Editing a three-helix minibinder against DUF7680 domain-containing protein

Target, the bacterial DUF7680 domain-containing protein: MATIKTQAAGVTLPTIEPSYEVRARRLPANELQVEIWQLPSPASPHIHLPQRVAGLAGRNLEINQVRILKKLKDAGIRLEVMPIDGMRAPIREDAALRLALLFRVLAPMRSRTAMVGVVDGIEAMARQEAAYWLGMAVHRKNPRRVLTALRILLTAPAR

Starting binder, which is the first baseline: MTPYQEEILPRVIELVDMAEEKVEEVRAGSDRAVNRDIASRTLIVALNLKELTRPEGFNEIESIPVVGDTLDRIDEIIAQTQELLAQ

The two are predicted to dock like this:
Amino acid sequence: MATIKTQAAGVTLPTIEPSYEVRARRLPANELQVEIWQLPSPASPHIHLPQRVAGLAGRNLEINQVRILKKLKDAGIRLEVMPIDGMRAPIREDAALRLALLFRVLAPMRSRTAMVGVVDGIEAMARQEAAYWLGMAVHRKNPRRVLTALRILLTAPAR
Amino acid sequence: MTPYQEEILPRVIELVDMAEEKVEEVRAGSDRAVNRDIASRTLIVALNLKELTRPEGFNEIESIPVVGDTLDRIDEIIAQTQELLAQ
């Protein structure tokens, strides 16, 4: 309900949207873990408790760390200043959904070469009309729109 | 079969058919950059089709043979595209 708090402050109200936050912490052996969480908000009345949407840690995060930290920094999140206890930071819906998609794709993968290819593919989609639709796929809130976006992505001409 | 499954599953299966065709297109193709582009998009599609088909998420999904068969096909596409991207 972050937008309700800003209403009480008397400032220009942000657009109401689903609420997301990044949760990051260091695991034993200084291993980084980053998660995308969806929080209750007026725009998501079916979400009653915080939900983990996706996460990445360990080897697959380390392999892709430079790109992931850059995406977080572009979204205003600087993990290099993270407290010892970890951090939680709000993140805009579009960035949250793109990172969640990336994490869900990378988490089960084993091949470094395959991971590079997927990251390149996802970055290409960010420049195309379908990037918004792929963000919706992570949500699964509108399966018809998701299926339409997946068809567009699957049939789009190769670059 | 639930009302969700009746509406959505045929469309999922259609995309699974198309994704299997894309895997064969990559195998037959000779341009590495084109192949990696197609395989990457196909993998992302398959992962999302799996989430739409799994018995959970935003709709109840009855576990019936066609759902299991469809999930097996999706899992095979995921494995195949990951293998192709590793080349």
């Amino acid at each position: 309900m972050a937008t309700i708090k800003t209403q009480a402050a008397g400032v220009t109200l942000p657009t109401i949207e689903p609420s997301y936050e990044v949760r990051a912490r260091r695991l034993p052996a200084n291993e980084l873990q980053v998660e995308i969480w969806q929080l209750p908000s007026p725009a998501s009345p079916h979400i009653h408790l915080p939900q983990r949407v996706a996460g990445l840690a360990g080897r697959n995060l380390e392999i892709n760390q430079v790109r992931i930290l850059k995406k977080l920094k572009d979204a205003g999140i600087r993990l290099e200043v993270m407290p010892i206890d970890g951090m939680r930071a709000p993140i805009r819906e579009d960035a949250a959904l793109r990172l969640a998609l990336l994490f869900r794709v990378l988490a089960p993968m084993r091949s470094r070469t395959a991971m590079v290819g997927v990251v390149d593919g996802i970055e290409a989609m960010a420049r195309q009309e379908a990037a918004y639709w792929l963000g919706m796929a992570v949500h699964r809130k509108n399966p018809r729109r998701v299926l339409t976006a997946l068809r567009i992505l699957l049939t789009a001409p190769a670059r | 079969m639930t009302p969700y499954q009746e509406e959505i599953l045929p469309r999922v299966i259609e995309l699974v058919d198309m994704a299997e065709e894309k895997v064969e297109e990559v195998r037959a193709g000779s341009d590495r950059a084109v192949n990696r582009d197609i395989a990457s998009r196909t993998l992302i599609v398959a992962l999302n089709l799996k989430e739409l088909t799994r018995p959970e998420g935003f709709n109840e999904i009855e576990s019936i043979p066609v759902v299991g068969d469809t999930l097996d096909r999706i899992d095979e596409i995921i494995a195949q595209t990951q293998e192709l991207l590793a080349q």

Everything below is computed, not measured: the structures are models, and each effect comes from comparing the interface scores a structure prediction model gave to the variant and to the baseline.

With p.Glu51His, the binder was predicted to hold the target just as firmly. Residue 51 is on the binder's middle helix, where Glu51 made only a marginal contact with the target's Arg140. His51 had no steady contact with the target at all. Elsewhere, the binder's Arg11 ended up near the target's Arg144, two like charges, while the binder's Arg41 gained packing on Met125. My inference is that little changed because the original side chain was doing so little there. The baseline stayed as it was.

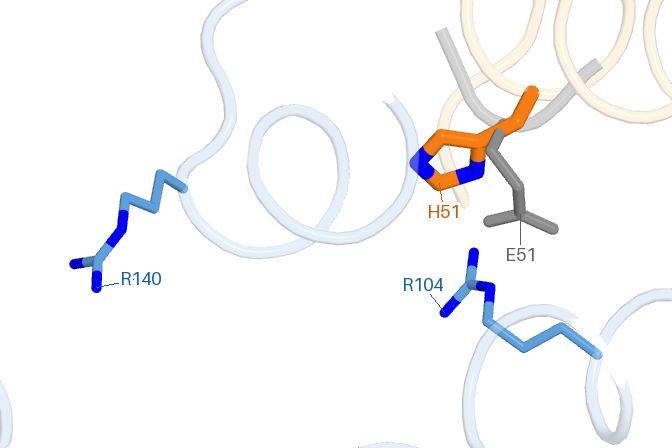
Close-up of p.Glu51His, with the old side chain in gray, the new one in orange and the target's Arg104 and Arg140 in blue. Dashes in these pictures mark polar contacts in a single prediction; the description keeps to bonds found in a majority of the models.

Next, p.Glu7Ser/p.Val12Leu/p.Val45Tyr/p.Phe58Trp: predicted affinity down, and by a lot. In the baseline, Glu7 on the first helix formed a salt bridge with the target's Arg144, and Val12 lightly touched Leu147. Val45 on the middle helix sat against Leu150, Leu153 and Leu154, and Phe58 in the following loop lay on Arg140. The model could not place this variant reliably, so there are no new contacts to read. Serine has no charge to offer Arg144, which may have contributed, but four edits came together and none can be singled out. The baseline was kept.

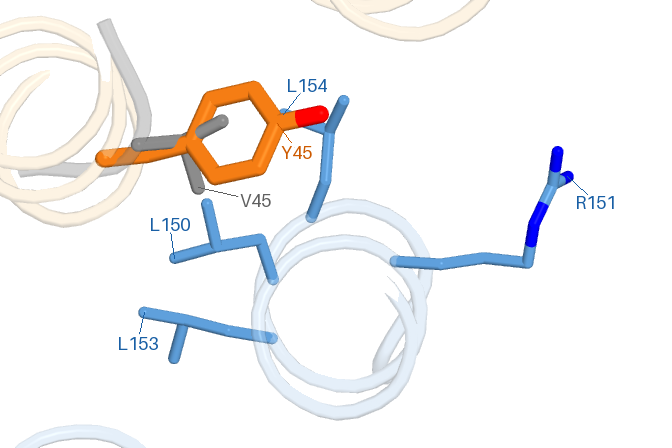
Close-up of p.Val45Tyr, laid onto the earlier design's pose, with the target's Leu150, Arg151, Leu153 and Leu154.

The p.Asn48Glu/p.Glu51His/p.Leu85Phe variant showed better predicted binding and became the new baseline. Asn48, on the middle helix, had packed against the target's Leu150. Glu48 kept that contact and added a salt bridge with Arg104. On the third helix, Leu85 had touched only Ala114, while Phe85 also reached Gly117 and Val118. His51 again had no steady contact, and the binder's Leu15 gained packing on Leu147. A new charge pair and a larger nonpolar side chain are both plausible reasons, and this variant can't separate them. His51 is a less likely source, since it made no real difference alone.

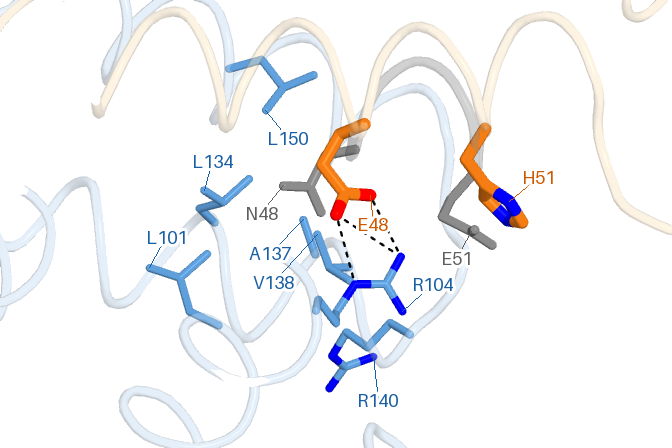
Close-up of p.Asn48Glu and p.Glu51His, with the target's Leu101, Arg104, Leu134, Ala137, Val138, Arg140 and Leu150.

With p.Ile44Val/p.Leu47Val, the binder was predicted to hold the target more firmly, so both edits were carried forward. These residues are on the middle helix. Ile44 had packed on the target's Val105, Ile122 and Leu153, whereas Val44 packed on Leu101 and Met125. Leu47 had packed on Val105, and Val47 only grazed Arg104. The binder's neighboring Leu43 picked up contact with Val105. Both new side chains are smaller and still nonpolar, so the surface kept its character, but the contacts were traded rather than clearly improved and don't explain the gain.

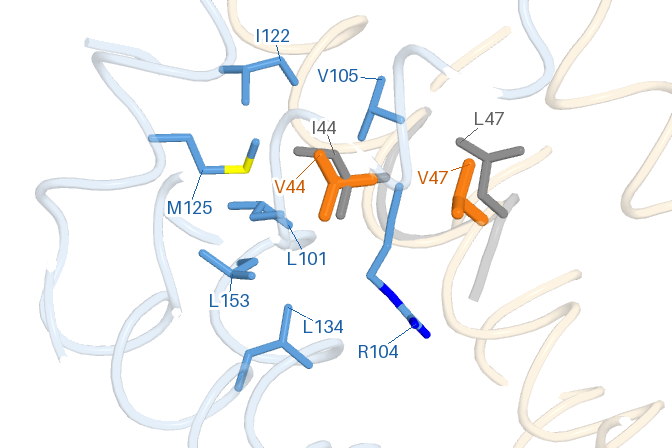
Close-up of p.Ile44Val and p.Leu47Val, with the target's Leu101, Arg104, Val105, Ile122, Met125, Leu134 and Leu153.

Then p.Ala19Leu/p.His51Phe: predicted affinity flat. Ala19 on the first helix had only brushed the target's Leu154, and Leu19 packed on it properly. In this baseline His51 did rest on Arg104, and Phe51 did the same. Around them, the binder's Glu7 packed on Arg144, Val12 on Leu147 and Leu15 on Leu150, although Leu15 lost Leu147. Histidine and phenylalanine are both flat aromatic side chains, which may be why one could stand in for the other against Arg104. The baseline didn't change.

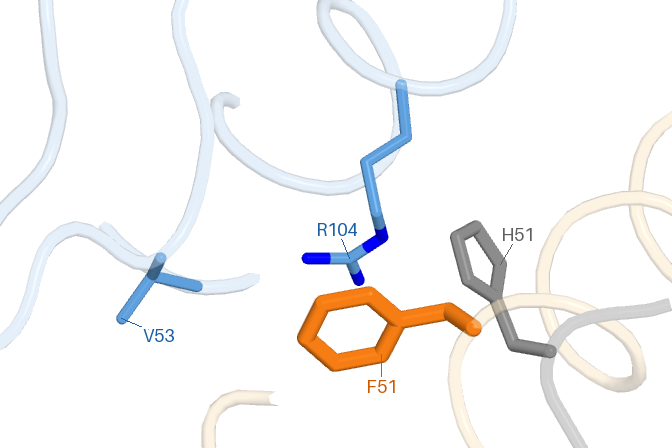
Close-up of p.His51Phe, with the target's Val53 and Arg104.

The p.His51Glu/p.Asp72Ala/p.Phe85Leu variant showed poorer predicted binding, and the baseline stayed. Glu51 made only slight contact with the target's Arg104, where His51 had packed on it. Residue 72, on the third helix, had no steady target contact before or after. Leu85 kept Ala114 but lost the Gly117 and Val118 contacts that Phe85 had made. Ser40 on the binder also let go of Gly121. The smaller side chain at 85 probably covered less nonpolar surface, though the three edits can't be ranked against each other.

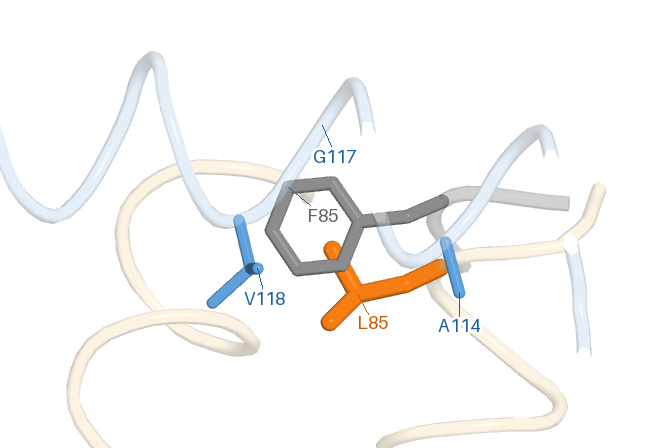
Close-up of p.Phe85Leu, with the target's Ala114, Gly117 and Val118.

With p.Val12Gln/p.Leu15Asp/p.His51Tyr/p.Gln82Val, the binder was predicted to hold the target far less firmly. In the baseline, Val12 touched the target's Leu147 lightly, Leu15 packed on Leu147 and Arg151, His51 lay on Arg104, and Gln82 on the third helix packed on Met109. The model gave no trustworthy placement for this variant, so what replaced those contacts is unknown. A charged aspartate is a poor partner for Leu147, which may be part of the story, but the other three edits could matter as well. The baseline was unchanged.

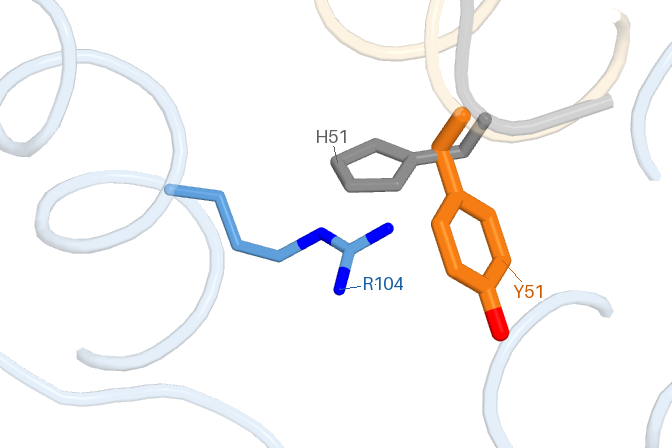
Close-up of p.His51Tyr, laid onto the earlier design's pose, with the target's Arg104.

A single edit, p.Ala86Thr: predicted affinity flat. Residue 86 is near the end of the third helix, and Ala86 lightly touched the target's Ser111, Thr113 and Ala114. Thr86 touched the same three, just as lightly. Threonine is only modestly larger than alanine, which fits the lack of any real change. The baseline kept its alanine.

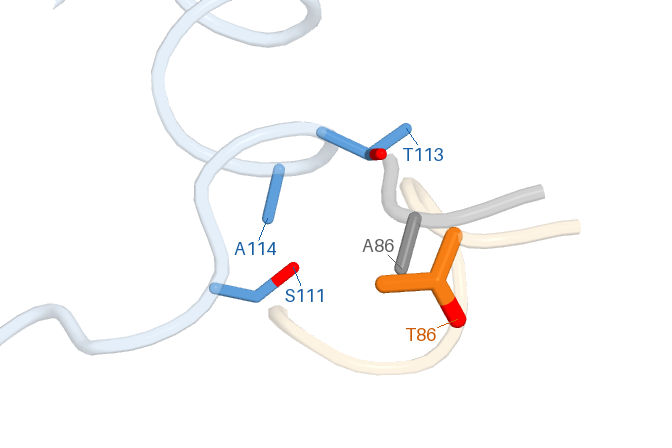
Close-up of p.Ala86Thr, with the target's Ser111, Thr113 and Ala114.

The p.Leu71Lys variant showed better predicted binding and became the baseline. Residue 71 is on the third helix and had no steady contact with the target, either as leucine or as lysine. The differences appeared on other parts of the binder: Arg11 gained a hydrogen bond to the target's Thr148, Leu15 packed on Leu150 and Met18 on Leu154, while Ile8 lost Pro143 and Leu52 lost Val146. Nothing at position 71 itself explains the gain, so any effect on the interface would have to be indirect.

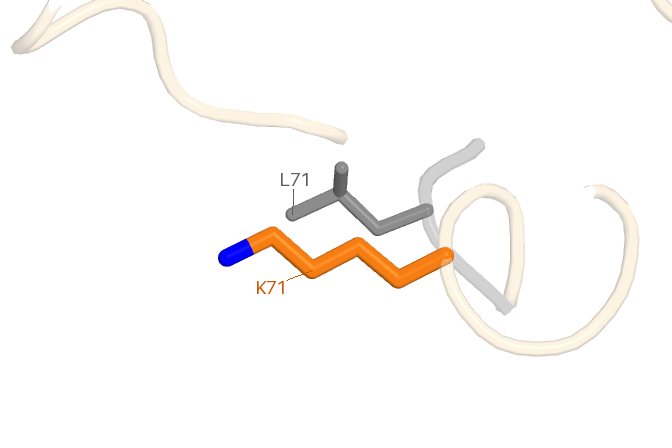
Close-up of p.Leu71Lys, where no target residue is close enough to be drawn.

With p.Ala86Thr, now tried on the new baseline, the binder was predicted to hold the target just as firmly. Here Ala86 packed on the target's Thr113, and Thr86 packed on both Thr113 and Ala114. The binder's Phe58 lost its contact with Val146. The slightly larger side chain found a little more to touch, but apparently not enough to matter. The baseline was retained.

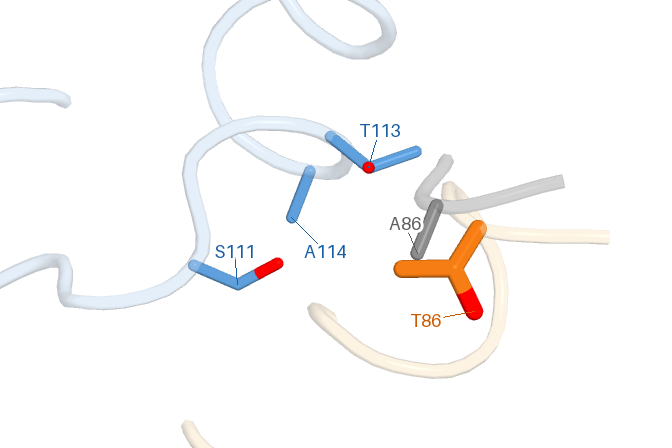
Close-up of p.Ala86Thr on the later baseline, with the target's Ser111, Thr113 and Ala114.

On to p.Gln82Asn/p.Phe85Ala: predicted affinity sharply down. Gln82 had packed on the target's Met109 and Ala114, and Asn82 only skimmed them. Phe85 had covered Ala114, Gly117 and Val118, and Ala85 kept just Ala114. The binder's Arg36 also lost a hydrogen bond to the backbone of Gly117, and Val44 and Val47 lost Met125 and Val105. Some contacts appeared elsewhere, including Ser40 on Val118. Both new side chains are shorter, which probably cost the third helix much of its grip, but the two edits can't be separated. The baseline stood.

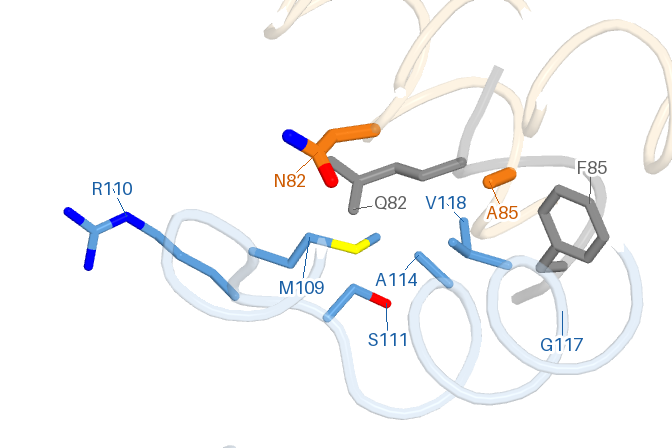
Close-up of p.Gln82Asn and p.Phe85Ala, with the target's Met109, Arg110, Ser111, Ala114, Gly117 and Val118.

The p.Leu43Ile/p.Pro55Glu/p.Asn59Asp/p.Ala86Thr variant showed better predicted binding and replaced the baseline. On the middle helix, Leu43 had packed on the target's Val105, while Ile43 packed on Met109. Pro55 had touched nothing, and Glu55 came into slight contact with Arg104. In the loop, Asn59 had grazed Lys141, and Asp59 had no steady contact. Thr86 packed on Thr113, as Ala86 had. An acid near Arg104 is favorable in charge, so Glu55 may have helped, but the gain belongs to the group. Thr86 is an unlikely sole cause, having been neutral twice by itself.

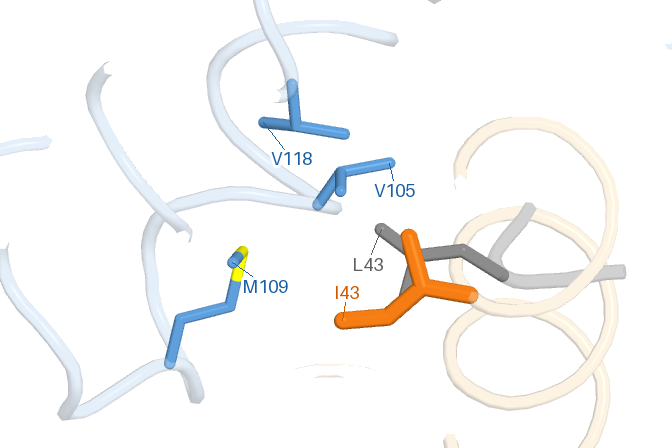
Close-up of p.Leu43Ile, with the target's Val105, Met109 and Val118.

With p.Ala19Trp/p.Leu52Val, the binder was predicted to hold the target far less firmly. Trp19 still only brushed the target's Leu154, despite being much larger than Ala19. On the middle helix, Leu52 had packed on Pro143, Val146 and Leu147, and Val52 kept only Val146. His51 also lost a hydrogen bond to the backbone of Arg104. Valine's shorter side chain likely left part of that nonpolar patch uncovered, though the tryptophan may share the blame. The baseline remained.

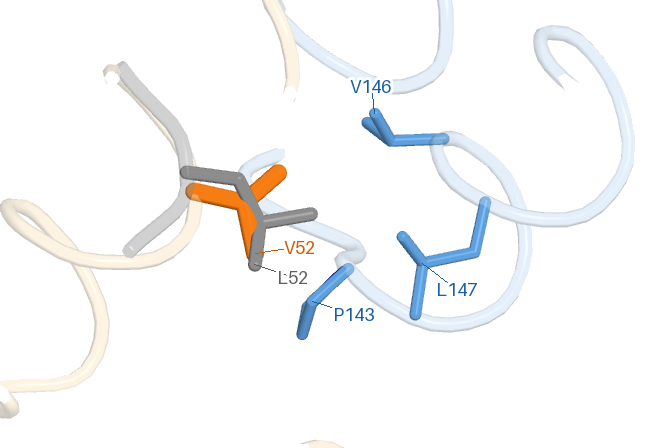
Close-up of p.Leu52Val, with the target's Pro143, Val146 and Leu147.

For p.Glu7Asp/p.Arg11Gly/p.Arg41Tyr: predicted affinity down by a wide margin. Asp7 kept the salt bridge with the target's Arg144. Arg11 had packed on Leu147 and hydrogen-bonded to Thr148, whereas Gly11 barely met Leu147. Arg41 on the middle helix had packed on Met125 and Ala156 and hydrogen-bonded to the backbone of Leu153 and Pro157. Tyr41 packed on Met125 and Leu153 without those hydrogen bonds. Losing polar contacts at two arginines is a reasonable explanation, but the share of each edit is unknown. The baseline was not replaced.

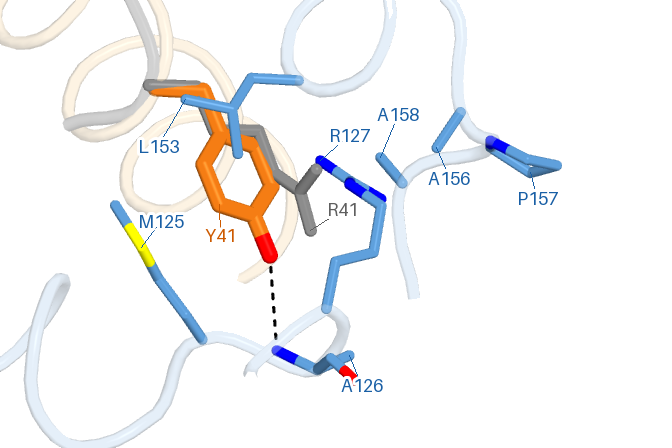
Close-up of p.Arg41Tyr, with the target's Met125, Ala126, Arg127, Leu153, Ala156, Pro157 and Ala158.

The p.Glu48Val variant showed much poorer predicted binding, and this time a single edit was responsible. Glu48 had formed a salt bridge with the target's Arg104 while packing on Leu150. Val48 packed on Leu134 and Leu150 but had no charge for Arg104. The binder's Glu55 formed a salt bridge with Arg104 instead, yet the prediction still fell a long way. Losing the acid at 48 is the likeliest reason. The baseline kept Glu48.

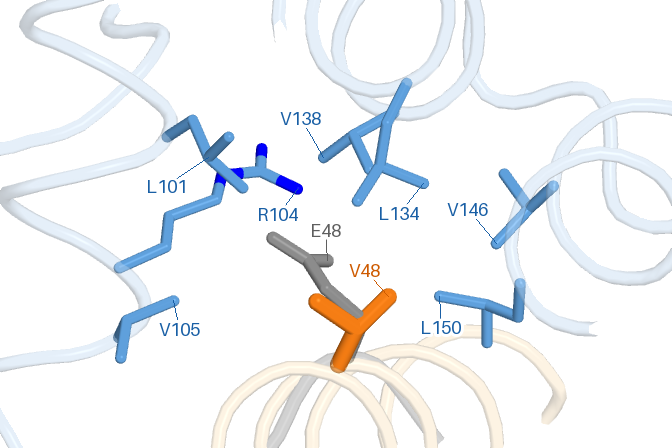
Close-up of p.Glu48Val, with the target's Leu101, Arg104, Val105, Leu134, Val138, Val146 and Leu150.

With p.Ile43Leu/p.Glu48Asn/p.Ile77Thr/p.Phe85Leu, the binder was predicted to hold the target far less firmly. Leu43 kept the target's Met109 and added Val118. Asn48 still packed on Leu150 but lost the salt bridge with Arg104. Residue 77, on the third helix, had no steady target contact either way. Leu85 kept Ala114 and Val118 but lost Gly117. Asparagine is uncharged, so the missing salt bridge is a likely contributor, with the smaller side chain at 85 a possible second. The baseline held.

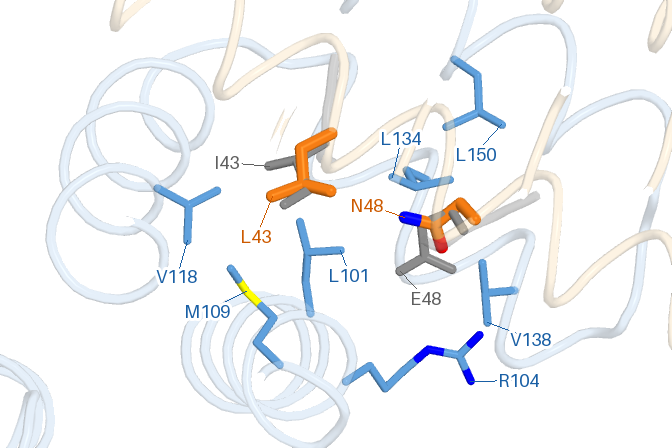
Close-up of p.Glu48Asn and p.Ile43Leu, with the target's Leu101, Arg104, Met109, Val118, Leu134, Val138 and Leu150.

The best design overall was therefore the p.Leu43Ile/p.Pro55Glu/p.Asn59Asp/p.Ala86Thr variant, which also carried the earlier gains. Its predicted binding was far better than the starting binder's: MTPYQEEILPRVIELVDMAEEKVEEVRAGSDRAVNRDIASRTIVVAVELKHLTREEGFDEIESIPVVGDTKDRIDEIIAQTQELFTQ

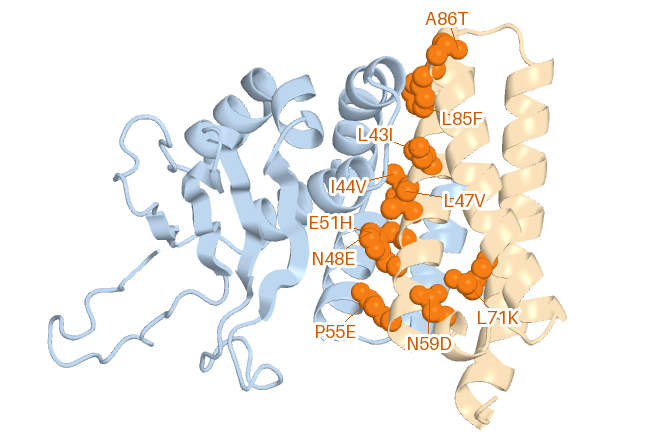
The whole final complex, with the target in pale blue, the binder in pale orange and the side chains that differ from the start as orange spheres.

So what does this target want, going by the predictions? The clearest request is an acid at binder position 48, facing the target's Arg104 with Leu150 alongside: valine alone cost a lot there, and asparagine was in a variant that also fell far. Position 85 favors a large aromatic to cover Ala114, Gly117 and Val118, since leucine and alanine both appeared in losing variants, though never alone. Gln82 beside it, Leu52 over Pro143, Val146 and Leu147, and Leu15 near Leu147 look worth keeping, with the same caution. So do Arg11 and Arg41, which supply hydrogen bonds as well as packing, and an acid at 7 for Arg144. Positions 43, 44 and 47 suit medium-sized aliphatics. Position 51 looks more forgiving and 86 accepts alanine or threonine, so neither is where I'd expect big gains. Lysine at 71 was favored for reasons the contacts don't show. What the predictions advise against is removing the charge at 48, and probably also trimming the nonpolar side chains at 52 and 85.